# Fitting a minibinder to an acidic face of FtsK/SpoIIIE

A tryptophan on a loop, flanked by acidic side chains, marks this site on the cell division protein FtsK/SpoIIIE from Actinomycetota.

The target sequence, possibly a single domain: MSLLEFWPDYGPGPLLTEDGKPADLQSLGLSGELVEELECWNGQYAEEKIPVDGNGDSAWLGEGRSLLLRTRDALACDVEVVVTEPWWGEDPT

The starting minibinder, 87 residues long: PSEEEVRRIVEEFIEELRRSVAEYRRLKEEVAGDEELSEALREEIQSTIKEYIDRLVELKILMREYLPPKEVKDYIREIRALLIAMQ

Here is the predicted structure of the unmutated complex.
């Protein structure tokens, strides 16, 4: 059983391993297209995108929520993705 | 700087944020009912948040170089929560 966290930030992401390090997206069995979308979306990260300055960037947040669900659907059934922030469309852990 | 010195720097920044949250909460109560003063205060808070965000970006670089990744994530979460509370 593997646990990943969906947590975008500067640098490689948006998936972290349990020790807070970026997961190797290429090693997760995801399509090249989905890996590229995750990397491109994460590369747009700025502190103002999340709701620390007003409401954040609603379009970017919405894309993130969609990518979270698509990534879960694409991952092996023994890989779990969790969130720890309230803006990803589900209760944080 | 050492790992411990970086923690001190981050913790001092967090304490500064906590003081700002408390001060702005108090000021919001003092100006409640005065539309012009309340708007001016909201603008000041937003300007201050932007300055803190700039400092957070710089601090992330320092934290990632010297602190374990899990601690860095926990500090960033706490700082973000304080910025949200300041609004």
């Amino acid at each position: 059983m593997s646990l990943l966290e969906f947590w975008p930030d500067y640098g490689p992401g948006p998936l972290l391993t349990e020790d807070g390090k970026p997961a190797d997206l290429q090693s997760l069995g995801l399509s090249g297209e989905l890996v590229e979308e995750l990397e491109c979306w994460n590369g747009q990260y700025a502190e103002e995108k999340i709701p620390v300055d007003g409401n954040g960037d609603s379009a970017w947040l919405g894309e993130g929520r969609s990518l979270l669900l698509r990534t879960r659907d694409a991952l092996a059934c023994d890989v779990e993705v969790v969130v720890t922030e309230p803006w990803w469309g589900e209760d944080p852990t | 700087p050492s790992e411990e010195e970086v923690r001190r720097i981050v913790e001092e920044f967090i304490e500064e944020l906590r003081r700002s949250v408390a001060e702005y909460r108090r000021l919001k109560e003092e100006v409640a009912g005065d539309e012009e003063l309340s708007e001016a205060l909201r603008e000041e808070i937003q300007s201050t948040i932007k300055e803190y965000i700039d400092r957070l970006v710089e601090l992330k670089i320092l934290m990632r170089e010297y602190l374990p990744p899990k601690e860095v994530k926990d500090y960033i979460r706490e700082i973000r929560a304080l910025l949200i509370a300041m609004q």

However plausible they look, all structures and binding effects here are computed predictions, not measurements. The binder meets the target mainly through its second and third helices. Mutations are always in the binder, and each mutant is built on and compared with the running best, initially the starting design.

## The third helix and the chain end

What does P69V + Q87S do? P69, early in the third helix, rests against target G20 and K21, while terminal Q87 hydrogen-bonds to the target backbone at V52 and G54. The pair is predicted to be damaging. Valine keeps only G20, and serine, probably too short, finds no lasting partner.

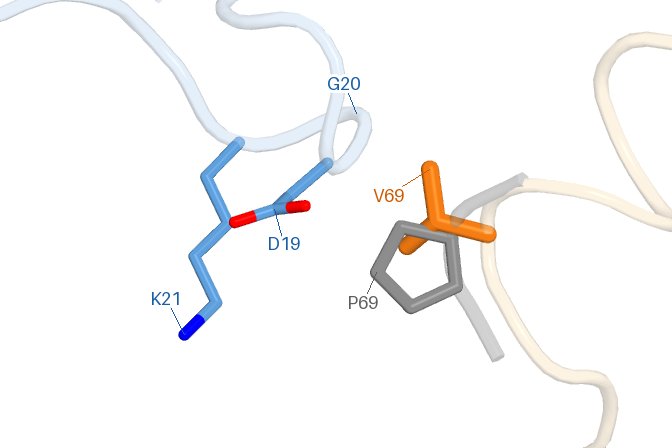
P69V near target D19, G20 and K21, with the old side chain gray, the new one orange and target residues blue. Throughout, dashed lines are the polar contacts of just the one model drawn; some don't hold up in repeat predictions, and the text doesn't count them.

How about R80T + L83M, further along that helix? R80 forms salt bridges with target D9, E47 and E85, and L83 touches target V52. By the model, this mutant is far less likely to bind. It cannot be placed reliably, perhaps because the acidic cluster loses a positive partner.

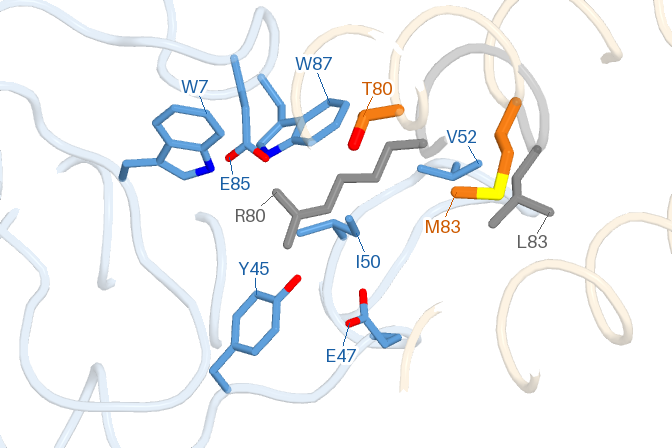
R80T + L83M beside target E47, V52 and E85.

What follows from I84L + Q87N? Binder I84 lies against target V52 and W87, near the backbone that Q87 holds. The pair is predicted to be advantageous and becomes the running best. Leucine keeps the same partners, and asparagine still bonds to V52. Some salt bridges disappear elsewhere, so the contacts leave the gain unexplained.

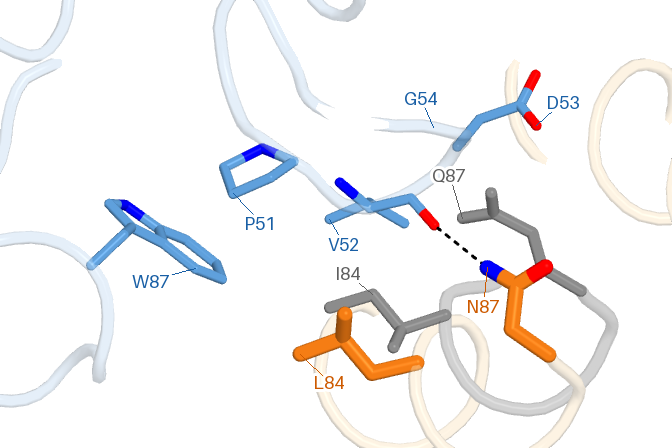
I84L + Q87N beside target V52, G54 and W87.

How does I76M + R80F fare? I76 leans on the loop tryptophan, target W7, while R80 now pairs with target D9 and E85 and hydrogen-bonds to Y45. The change is predicted to be severely damaging, and no dependable arrangement emerges. A likely cause is that phenylalanine cannot supply those polar bonds.

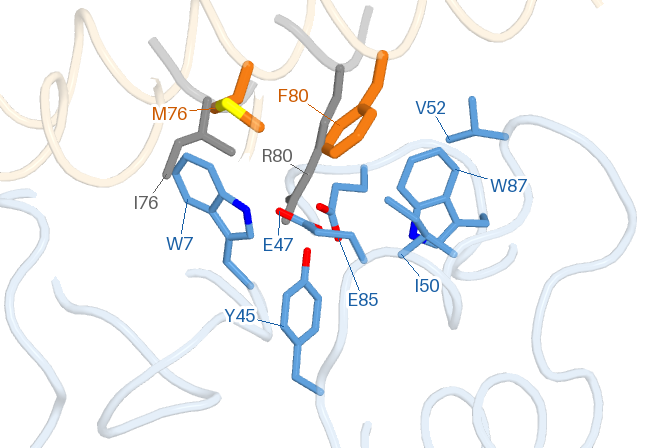
I76M + R80F among target W7, Y45 and E85.

And K73L + R80F? Besides replacing the same arginine, this swaps a lysine that pairs with target E5 and lies along W7 and L16. The mutant is much less likely to bind, by the model, with no trustworthy placement. Removing positive charges probably leaves target acids uncompensated.

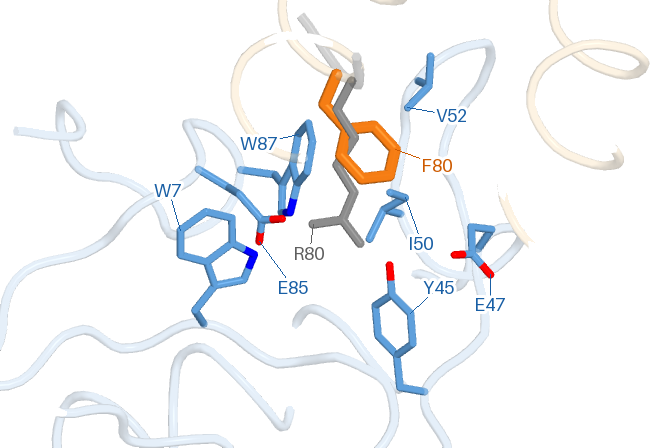
R80F facing target Y45, E47 and E85.

## The second helix and the loop around target D19

What happens with Q46R + V57R, in the second helix? Q46 grazes target D53, and V57 sits against target E47. The result is predicted to be strongly damaging. R46 stays marginal and R57 meets target Y10, neither forming a salt bridge. Positive charge apparently needs suitable geometry, even on an acidic surface.

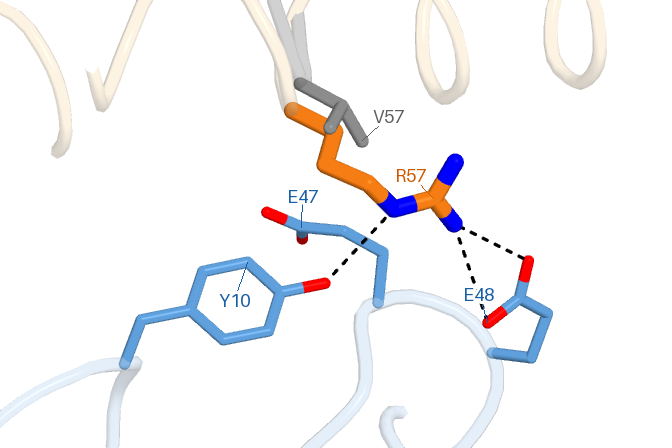
V57R near target Y10, E47 and E48.

Where does R64L + K70Y lead? R64, in the second helix, pairs with target D9; K70, in the third, touches target D19 and bonds to it backbone to backbone. By the model, binding becomes far less likely. Leucine has no stable contact and tyrosine only brushes D19, suggesting that both attachments loosen.

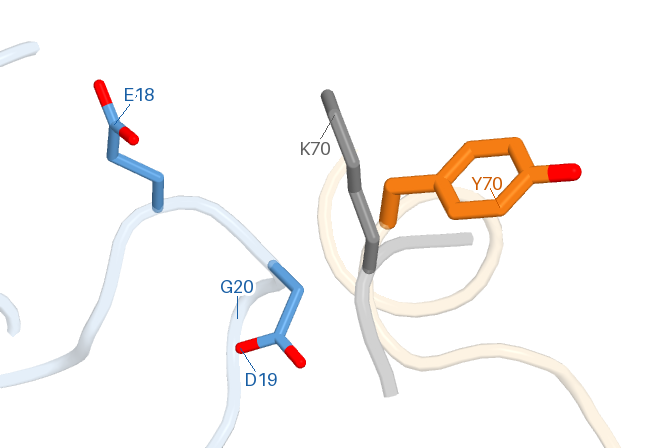
K70Y beside target E18, D19 and G20.

What of Q46M + K70I, which puts hydrophobic residues where glutamine skims target D53 and lysine holds target D19? It is predicted to be damaging. Both newcomers touch those aspartates, but the backbone bond to D19 goes. Nonpolar contact may be a poor match for these charged groups.

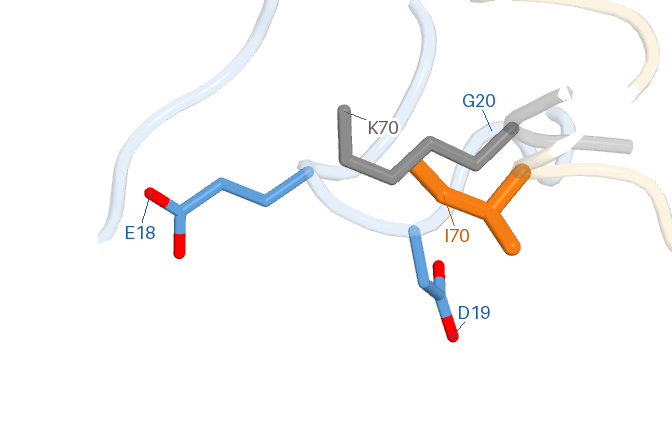
K70I beside target E18, D19 and G20.

## The acidic cluster and its flanks

How does the interface take L56Y + R80Q? L56, in the second helix, scarcely reaches target E47, while R80 bridges target D9 and E85. The mutant is far less likely to bind, by the model. Tyrosine remains peripheral. Glutamine hydrogen-bonds to E85 and touches target W87, but a neutral amide probably cannot replace the salt bridges.

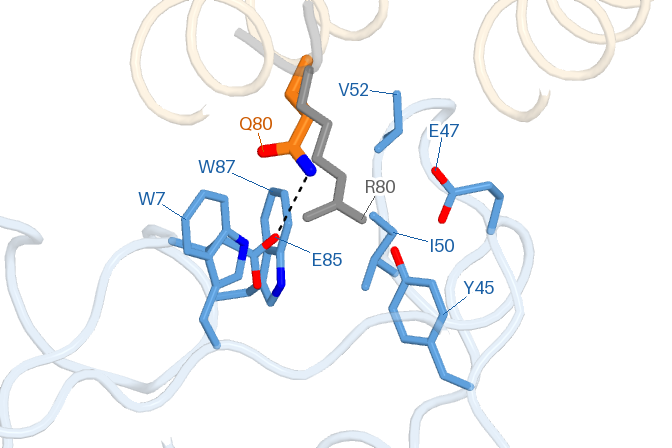
R80Q among target Y45, E85 and W87.

What would you expect from K70Y + I76L, at residues touching target D19 and W7 respectively? The pair is predicted to be damaging. Both positions keep their contacts, so the cost may lie elsewhere: binder R80 loses target D9, and binder K73 loses target L16, although other contacts form.

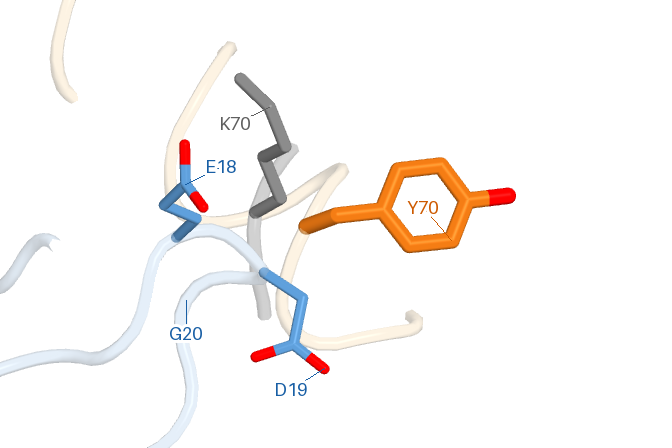
K70Y against the target loop from E18 to G20.

Which way does I49K + R80H go? I49, in the second helix, rests on target D53, and R80 engages the acidic cluster. By the model, the mutant is less likely to bind. Lysine bonds to the backbone of target V52, and histidine to target E47 and E85. Being mostly neutral, histidine may replace arginine only in part.

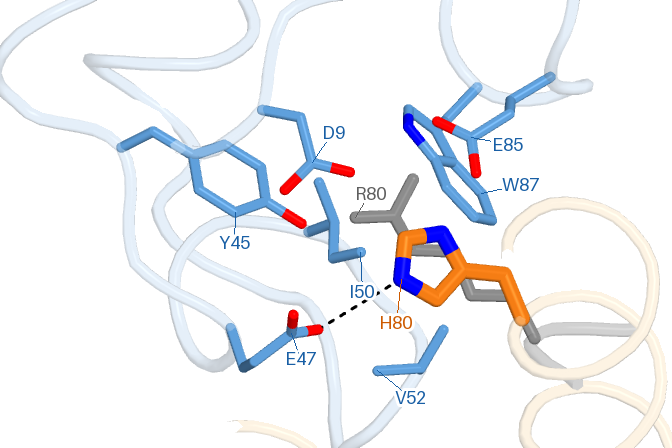
R80H among target D9, E47 and E85.

What comes of Q46H + L83F? Q46 hardly meets target D53, and L83 lies on target V52. This mutant is predicted to be advantageous and takes over as the running best. Histidine rests against D53 and hydrogen-bonds to it, while phenylalanine stays on V52. The new bond, the larger nonpolar surface or both could be responsible.

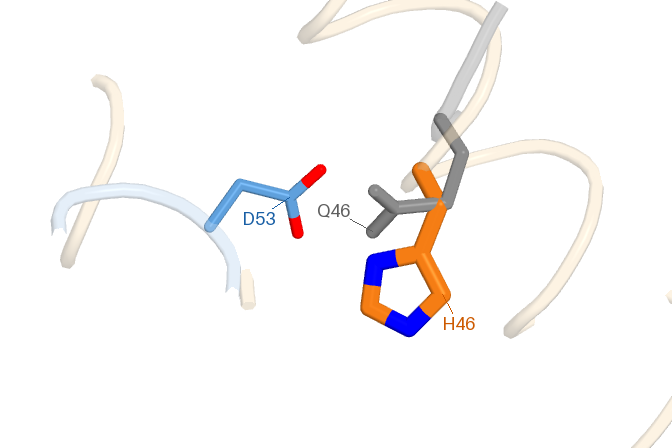
Q46H next to target D53.

## Around target E5, W7 and D53

What is the effect of K70R + R77E? K70 holds target D19, while R77, also in the third helix, pairs with target E5 and touches T84. The mutant is more likely to bind, by the model, and is the new running best. R70 keeps D19, pairs with E5 and bonds to the backbone of target E18. E77 hydrogen-bonds to target W7 and T84, despite the like charge of nearby E85. The mutations may cooperate, with one taking over E5 as the other releases it.

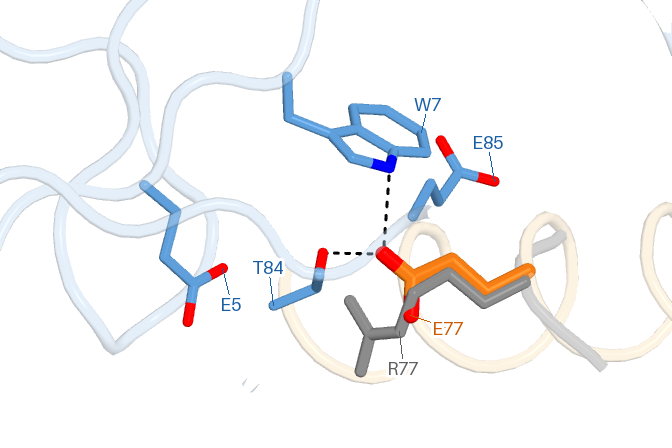
R77E amid target E5, W7, T84 and E85.

How does H46R + R70K compare? H46 bonds to target D53, and R70 engages target E5, E18 and D19. The change is predicted to be damaging. R46 only skims D53, and lysine retains just D19, suggesting that these bonds depend on side-chain shape as well as charge.

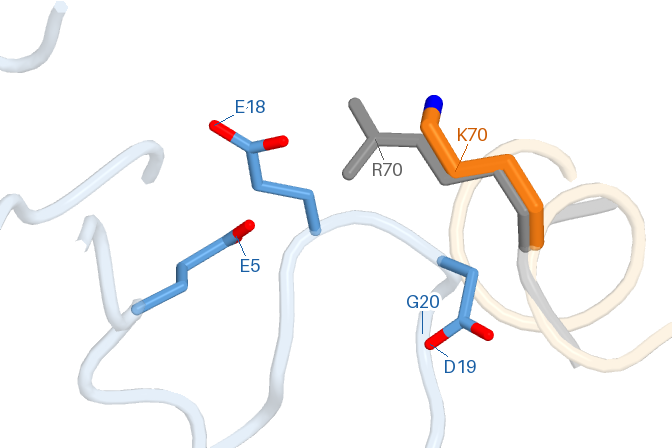
R70K near target E5, E18 and D19.

And H46R + E77R, replacing the histidine on target D53 and the glutamate bonded to target W7 and T84? This is predicted to be highly damaging. R46 again makes little contact, R77 touches W7 and T84 without hydrogen bonds, and binder R70 loses target E5. Since the previous mutant shares H46R, reverting position 77 seems costlier than reverting 70.

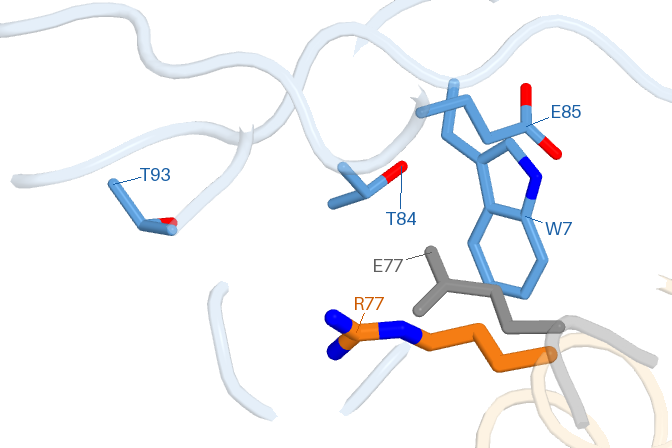
E77R beside target W7, T84 and E85.

What about K73E + E77D? K73 pairs with target E5 and lies across W7 and L16, while E77 bonds to target W7 and T84. By the model, binding is much less likely, and the complex has no reliable geometry. Glutamate may repel E5, and aspartate may fall short of its partners.

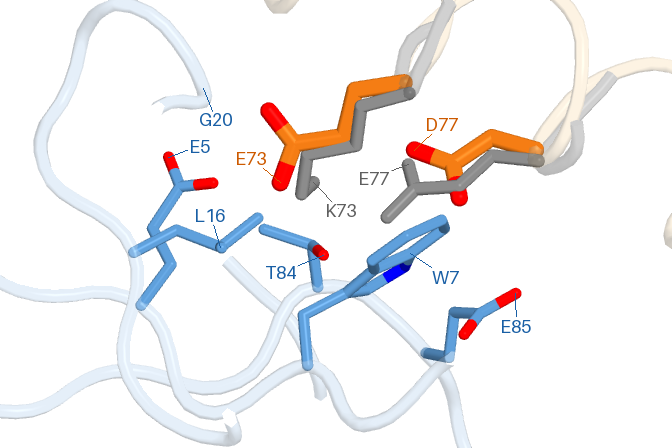
K73E + E77D laid onto the earlier design's pose, near target E5, W7 and T84.

What does R70N + N87W bring? R70 spans target E5, E18 and D19, and N87 hydrogen-bonds to target D53 and the V52 backbone. The pair is predicted to be severely damaging, with no convincing placement. Lost charge and reach at 70, or added bulk at 87, could account for it.

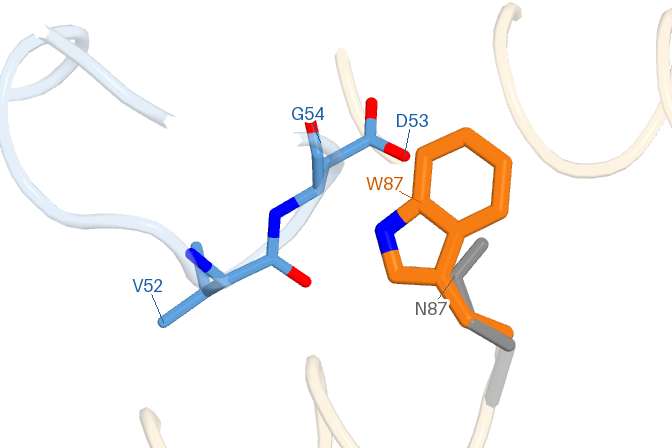
N87W laid onto the earlier design's pose, beside target V52, D53 and G54.

## The whole interface

The best design overall carries Q46H + K70R + R77E + L83F + I84L + Q87N and is far more likely to bind than the start, by the model.

Its sequence: PSEEEVRRIVEEFIEELRRSVAEYRRLKEEVAGDEELSEALREEIHSTIKEYIDRLVELKILMREYLPPREVKDYIEEIRALFLAMN

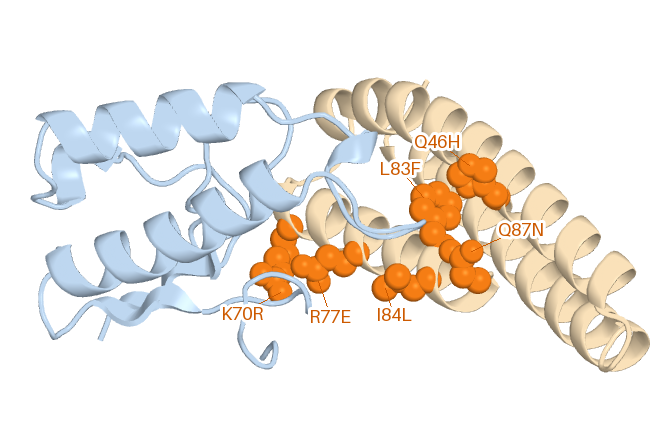
The final complex, with the target pale blue, the binder pale orange and side chains that differ from the start as orange spheres.

The predictions favor positive charges placed where target acids can meet them: arginine at binder 80 for D9, E47 and E85, and arginine at 70 and lysine at 73 for E5. Binder K60, never varied, also pairs with D9 and E47. They favor hydrogen-bonding side chains alongside these: glutamate at 77 for target W7 and T84, and histidine at 46 and asparagine at 87 for target D53. Nonpolar residues complete the fit, with isoleucine at 76 on target W7, and phenylalanine at 83 and leucine at 84 on target V52.

Because the mutations come in pairs, each single preference is an inference. With that caution, the predictions argue against replacing binder R80 or K73, putting uncharged residues at 70, adding arginine at 46 or 57, or ending the chain with serine or tryptophan.